# Minibinder swaps against a fasciclin domain protein

The target was a fasciclin domain protein from Candidatus Prometheoarchaeum syntrophicum.

Target sequence: MNAFNLFLEGIEAVKLTEDLKDKGPFTIIAPVEEAIRKLPEKTIFKLFHDKEVLRKVFSNHILPGKHSSFDLSHRKSIPTLEGNMIEIFQNGEKIGSANILIKDILGTNGVIHIVDNLMVPDDVFDFQV

Starting binder: SNKKEFKKGMKEAKEMLEELEKMKKENGGKIDTYIAYALRILLFFLLIDAKDDEEARKEVEKYAKRLKKVLEN

A model of the two together, with the target as the first chain:
Amino acid sequence: MNAFNLFLEGIEAVKLTEDLKDKGPFTIIAPVEEAIRKLPEKTIFKLFHDKEVLRKVFSNHILPGKHSSFDLSHRKSIPTLEGNMIEIFQNGEKIGSANILIKDILGTNGVIHIVDNLMVPDDVFDFQV
Amino acid sequence: SNKKEFKKGMKEAKEMLEELEKMKKENGGKIDTYIAYALRILLFFLLIDAKDDEEARKEVEKYAKRLKKVLEN
Repeated sequence: MNAFNLFLEGIEAVKLTEDLKDKGPFTIIAPVEEAIRKLPEKTIFKLFHDKEVLRKVFSNHILPGKHSSFDLSHRKSIPTLEGNMIEIFQNGEKIGSANILIKDILGTNGVIHIVDNLMVPDDVFDFQV
Repeated sequence: SNKKEFKKGMKEAKEMLEELEKMKKENGGKIDTYIAYALRILLFFLLIDAKDDEEARKEVEKYAKRLKKVLEN
């Protein structure tokens, strides 16, 4: 099910699935595979081999509550599961550093939006190459 | 969180999967990779939403297996 999906592998690796089970609703901001794979190899290695960093980065992609694209268009910022505030730009079309590619996948205990970039918190590991 | 949302999600997953299967058959094996990615993400979270409902879990896994076949060459 999760073959060649770094986002989902990371979600499982840091047990965010446990935080989502029996809870919700949630909004999932899912970066496409290319959004992760375009990072330098050393950065990807550090991300997936430091569980504290991995959990912090990936929990930054889960929002408490059900936030459709319409709901996002009416906000300037929104808290993540980790507690960081992510800014909303371009009338809800951009969340943090990521543009929404596919919006409003309804039919989960929440909403899924597919985005083109990984949203890394400012206070997380330096990803300089 | 309710069974109505799960049912809507399974319907959406089925439609995406059927579209991918049609593309593969008609377009020389080429599919829309963004639809495939979105479906993979949807199925993962549908599996979480199914919780301990074994029948629901089996249905999600059945669609995941079909998606895997679509992605194979």

All structures and binding changes here were computed, not measured.

## Helix 1 and the middle of helix 2

The first mutant, with E to Q at position 12 and I to T at position 41, was a stronger predicted binder than the start and became the baseline. Binder E12 had only grazed the target, whereas Q12 rested against target I105 and hydrogen-bonded to the L106 backbone. The smaller T41 kept target I112 but lost L8 and A30. The new hydrogen bond may explain the gain, though the swaps were not separated.

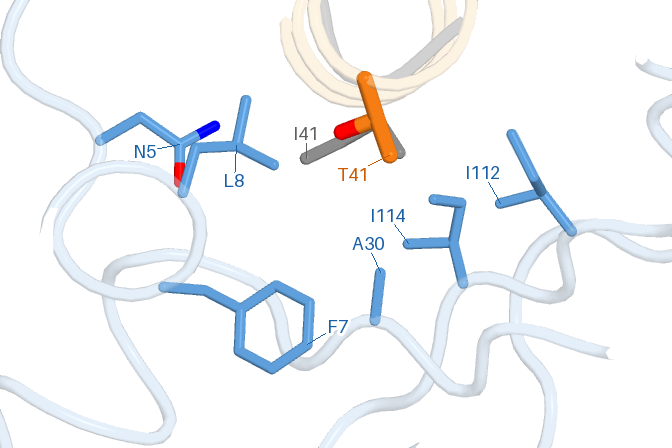
I to T at position 41 near target L8, A30 and I112, with the old side chain gray, the new one orange and target residues blue. In every panel, a dashed line is a polar contact in that particular model; only those that persist from model to model count as bonds in the text.

Carrying E to R at position 5 and F to I at position 44, the binder was expected to be far weaker than the baseline, which stayed. Binder E5 had touched target T108, and F44 had covered target L8, I11 and T17. The mutant could not be placed reliably, so losing the ring was only a suspected cause.

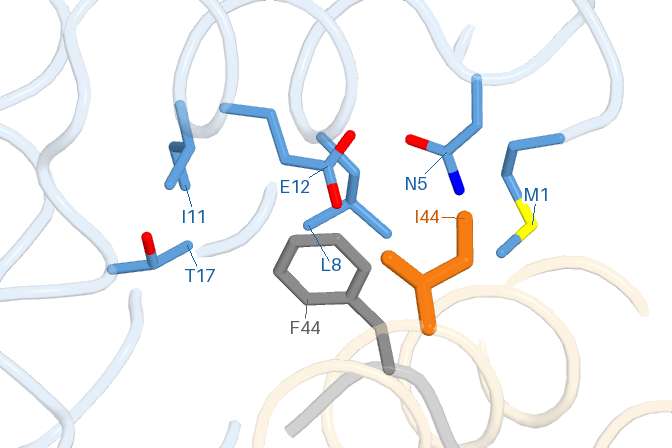
F to I at position 44, near target L8, I11 and T17.

The modelled interface after G to A at position 9 was more stable, and this swap was kept. Glycine had hardly reached target L106, while alanine's methyl group met target G107. Alanine also favors helices, so it may have steadied helix 1.

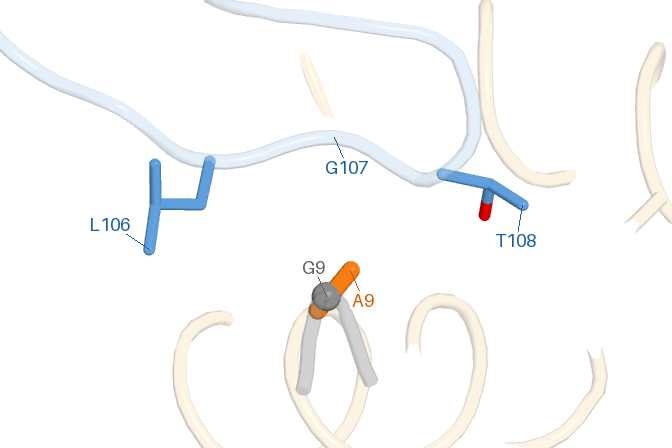
G to A at position 9, beside target L106 and G107.

## Helix 2 and the target's N-terminus

Swapping Y to N at position 34 and R to Q at position 40 strengthened predicted binding, and both were carried forward. N34 largely gave up the tyrosine's contacts with target V32, L101 and I102. Binder R40 had hydrogen-bonded to the backbone of target N2 and A3, while Q40 bonded to target N5 instead. That amide pairing plausibly helped.

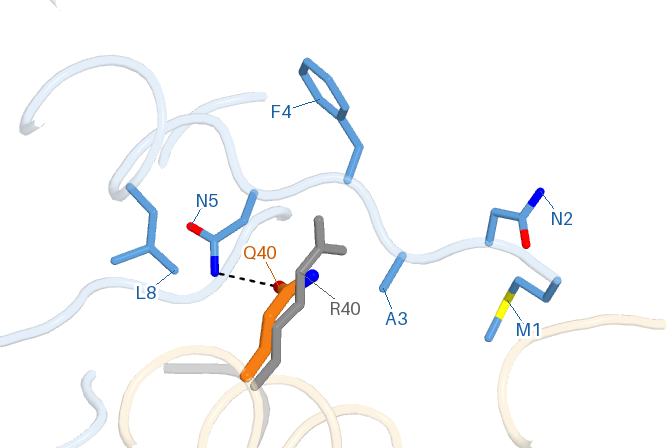
R to Q at position 40, near target N2, A3 and N5.

The mutant with A to G at position 9 and Q to R at position 40 was a far weaker predicted binder than the baseline and was dropped. G9 only skimmed target G107, and R40 lay against target A3 without bonding to N5. With N34 still present, this suggested that the asparagine could not sustain the earlier gains alone.

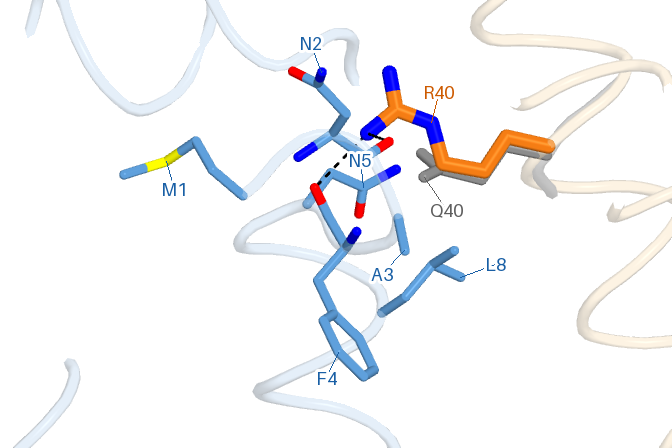
Q to R at position 40, near target A3 and N5.

Carrying only Q to T at position 40, the binder was again expected to be far weaker, so Q40 stayed. Threonine lost the bond to target N5 and scarcely reached F4 and L8. The binder also moved, and its L42 left target I112. Glutamine apparently had the reach and polar tip this site needed.

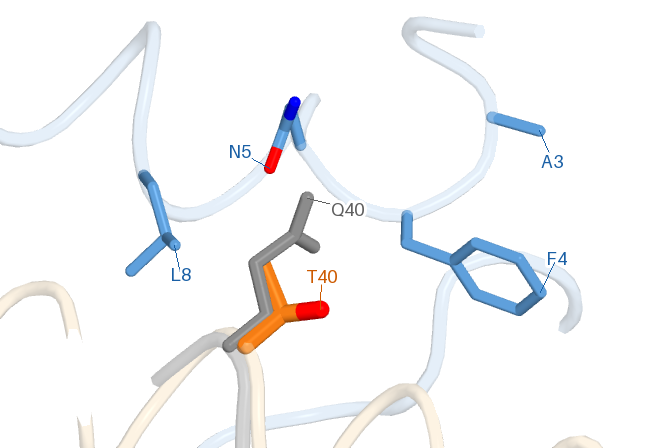
Q to T at position 40, near target F4, N5 and L8.

## Position 5 and the helix 2 face

The modelled interface after E to A at position 5 was about as stable as before, and the baseline was retained. Alanine touched target T108 as glutamate had, suggesting that the charge added little.

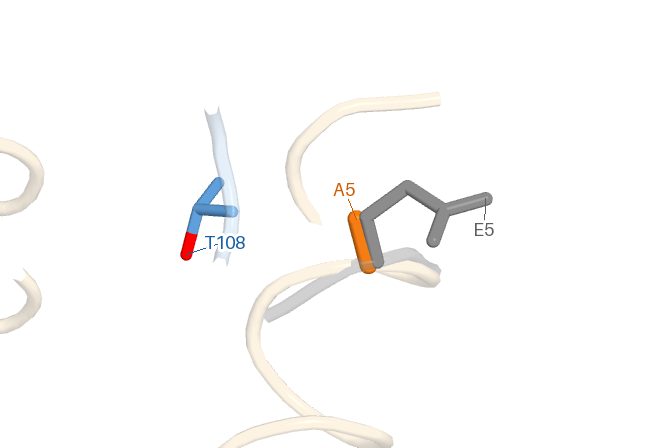
E to A at position 5, beside target T108.

Swapping N to F at position 34, A to V at position 38 and L to F at position 42 greatly weakened predicted binding, and none was kept. F34 gained contact with target V32, I102 and I114, but V38 loosened from target I114 and F42 lost target I112. Binder A9 and Q12 also lost their contacts along target I105 to G107. The combined bulk may have disturbed the fit of both helices.

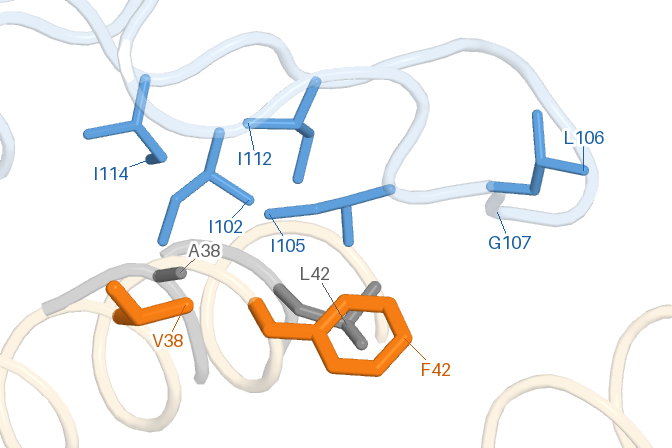
L to F at position 42 and A to V at position 38, near target I105, I112 and I114.

The mutant with E to K at position 5 and K to E at position 51 was about level with the baseline in predicted binding and was set aside. K5 still touched target T108. Binder K51 had been only marginally near target D22, and E51 was similarly loose beside target K21, so neither charge reversal had much to disrupt.

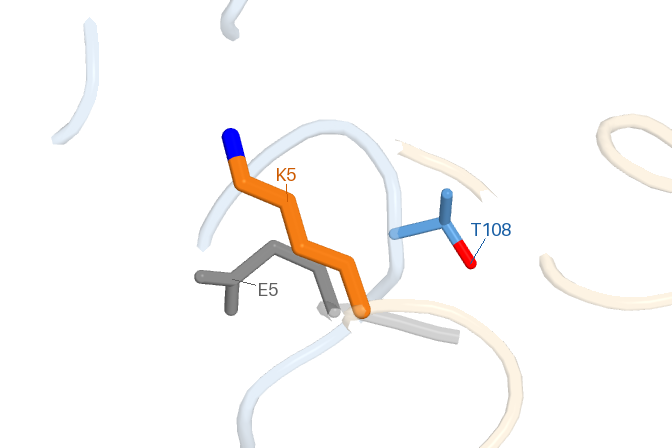
E to K at position 5, beside target T108.

Carrying E to K at positions 5 and 19 and T to V at position 41, the binder was expected to bind about as well as the baseline, which stood. K5 kept target T108, and position 19 had no lasting target contact either way. V41 added target L8 and A30 to its I112 contact, but the extra hydrophobic contact brought no evident gain.

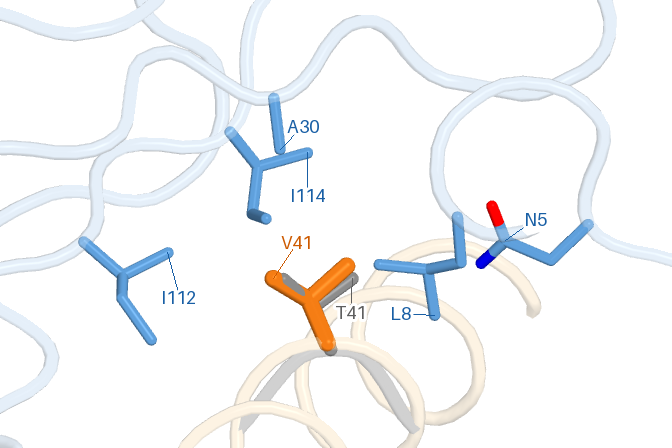
T to V at position 41, near target L8, A30 and I112.

## Positions 12 and 44

The modelled interface after Q to M at position 12 and F to I at position 44 was far less stable, and the mutant was discarded. Methionine's side chain could not replace Q12's hydrogen bond to target L106, and isoleucine lacked the ring that had spanned target L8, I11 and T17. No dependable binding geometry emerged to show which mattered more.

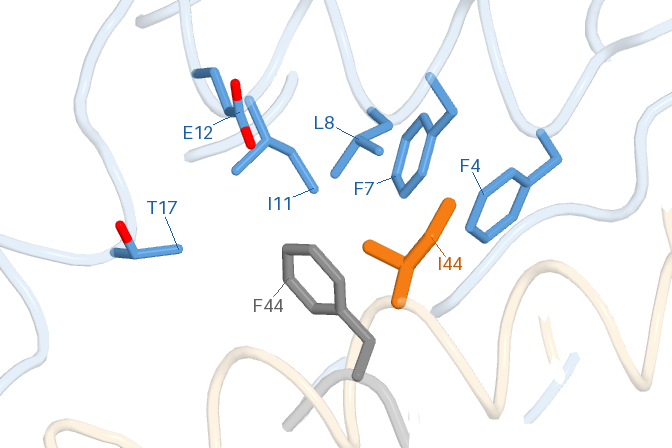
F to I at position 44, near target L8, I11, E12 and T17.

Swapping E to Y at position 5 and F to V at position 44 also greatly weakened predicted binding, leaving the baseline in place. Y5 kept target T108, but V44 held only target L8, losing I11 and T17. Since position 5 had tolerated alanine and lysine, the missing ring was the likelier cause.

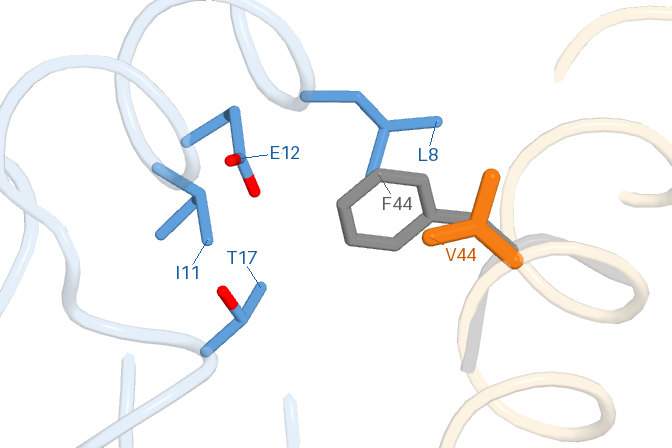
F to V at position 44, near target L8, I11 and T17.

The mutant with Q to R at position 12 and I to A at position 48 was roughly equal to the baseline in predicted binding and was not adopted. R12 lost the bond to target L106 and hovered near target K103 to I105, while A48 kept target T17. New contacts, including binder F6 with target T108 and Q40 with target F4, may have compensated.

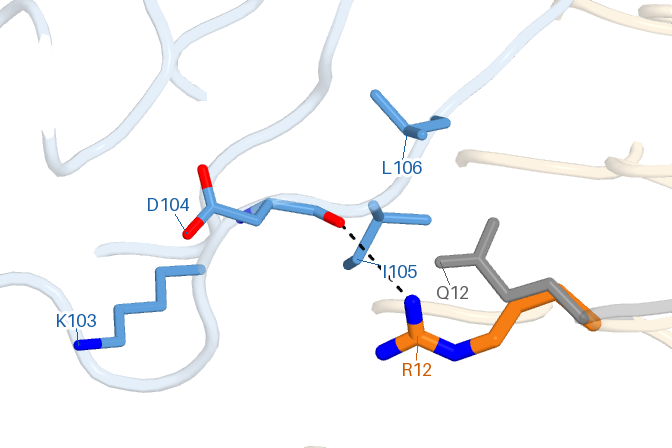
Q to R at position 12, near target K103, D104, I105 and L106.

Carrying just Q to N at position 12, the binder was expected to be weaker, so Q12 remained. Asparagine offered the same amide one carbon shorter, and it lost both the snug contact with target I105 and the bond to L106. Reach seemed to matter here.

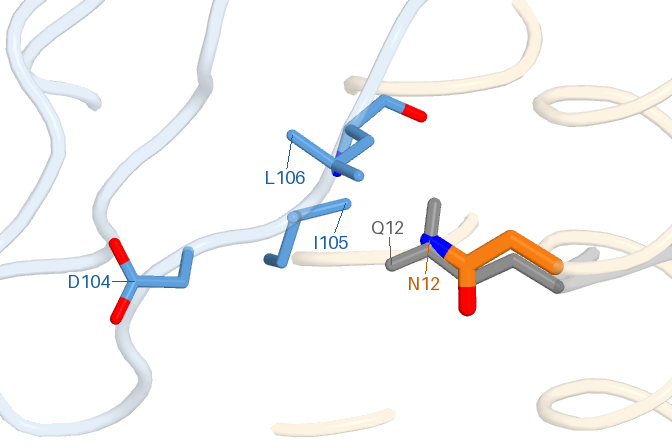
Q to N at position 12, beside target I105 and L106.

## Along helix 2, and position 16

The modelled interface after F to L at position 45 and L to F at position 46 was less stable, and neither swap was kept. L45 retained target I28 and traded L8 for I112, while F46 only brushed target T108, as leucine had. Binder E5 and D49 lost contact with T108. The ring apparently served better at 45 than at 46.

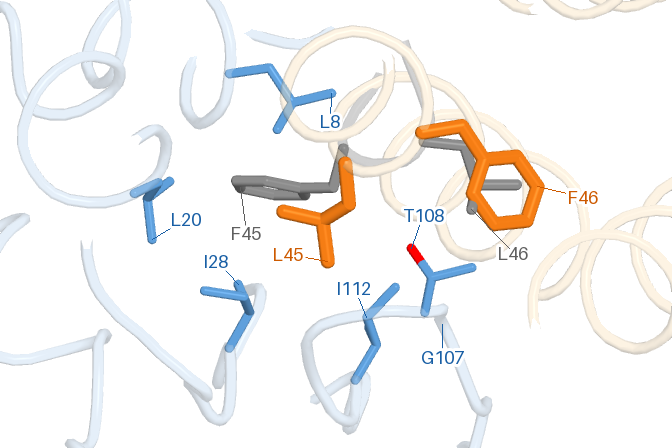
F to L at position 45 and L to F at position 46, near target L8, I28, T108 and I112.

Swapping M to F at position 16, Y to T at position 37 and I to V at position 48 strengthened predicted binding, and all three were kept. M16 had made no lasting target contact, whereas F16 reached target I105. T37 gave up the tyrosine's hydrogen bonds to target N5 and P31, sitting against V32 and I114, and V48 kept target T17. The new aromatic contact may have helped, but no swap was tested alone.

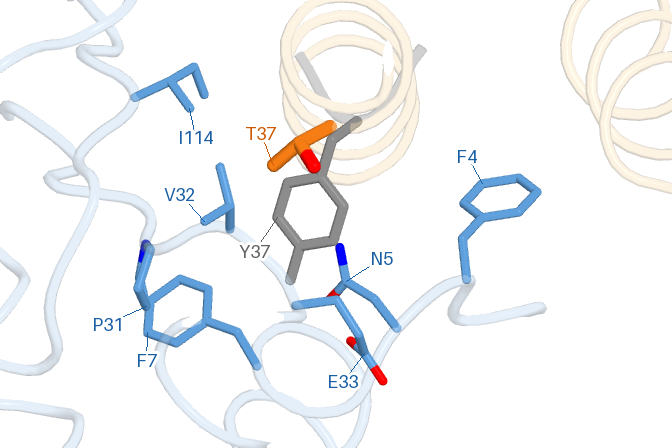
Y to T at position 37, near target N5, P31, V32 and I114.

## The whole interface

That mutant was the best overall, with a confidently modelled interface and far stronger predicted binding than the start.

Final binder: SNKKEFKKAMKQAKEFLEELEKMKKENGGKIDTNIATALQTLLFFLLVDAKDDEEARKEVEKYAKRLKKVLEN

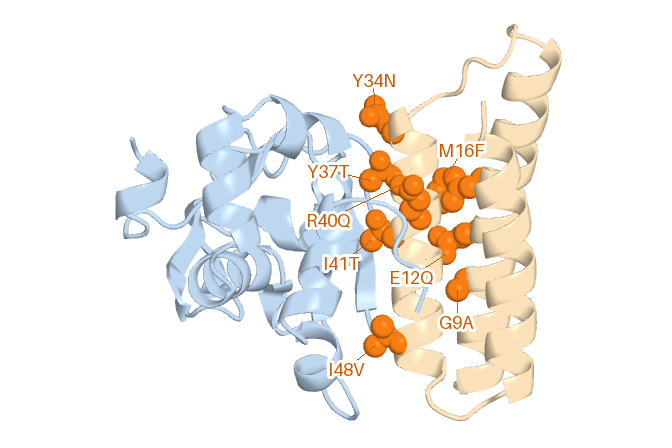
The final complex, with the target pale blue, the binder pale orange and side chains that differ from the start as orange spheres.

The predictions favored a largely hydrophobic helix 2 face: F44 across target L8, I11 and T17, F45 against target L20 and I28, and L42 against target I105 and I112. Compact residues suited binder positions 37, 38 and 41, near target I112 and I114.

They also favored glutamine at binder position 40, bonded to target F4 and N5, and at 12, bonded to the target L106 backbone, although arginine at 12 was tolerated in one combination. Helix 1 did better with alanine than glycine at 9, even though its G107 contact did not last, and accommodated phenylalanine at 16. Positions 5 and 48 appeared permissive.

The changes to avoid, by these predictions, were shortening either glutamine, returning to arginine at 40, enlarging 34, 38 and 42 together, and moving the ring from 45 to 46. Every mutant that replaced F44 was predicted to bind far more weakly, though each also carried a second swap.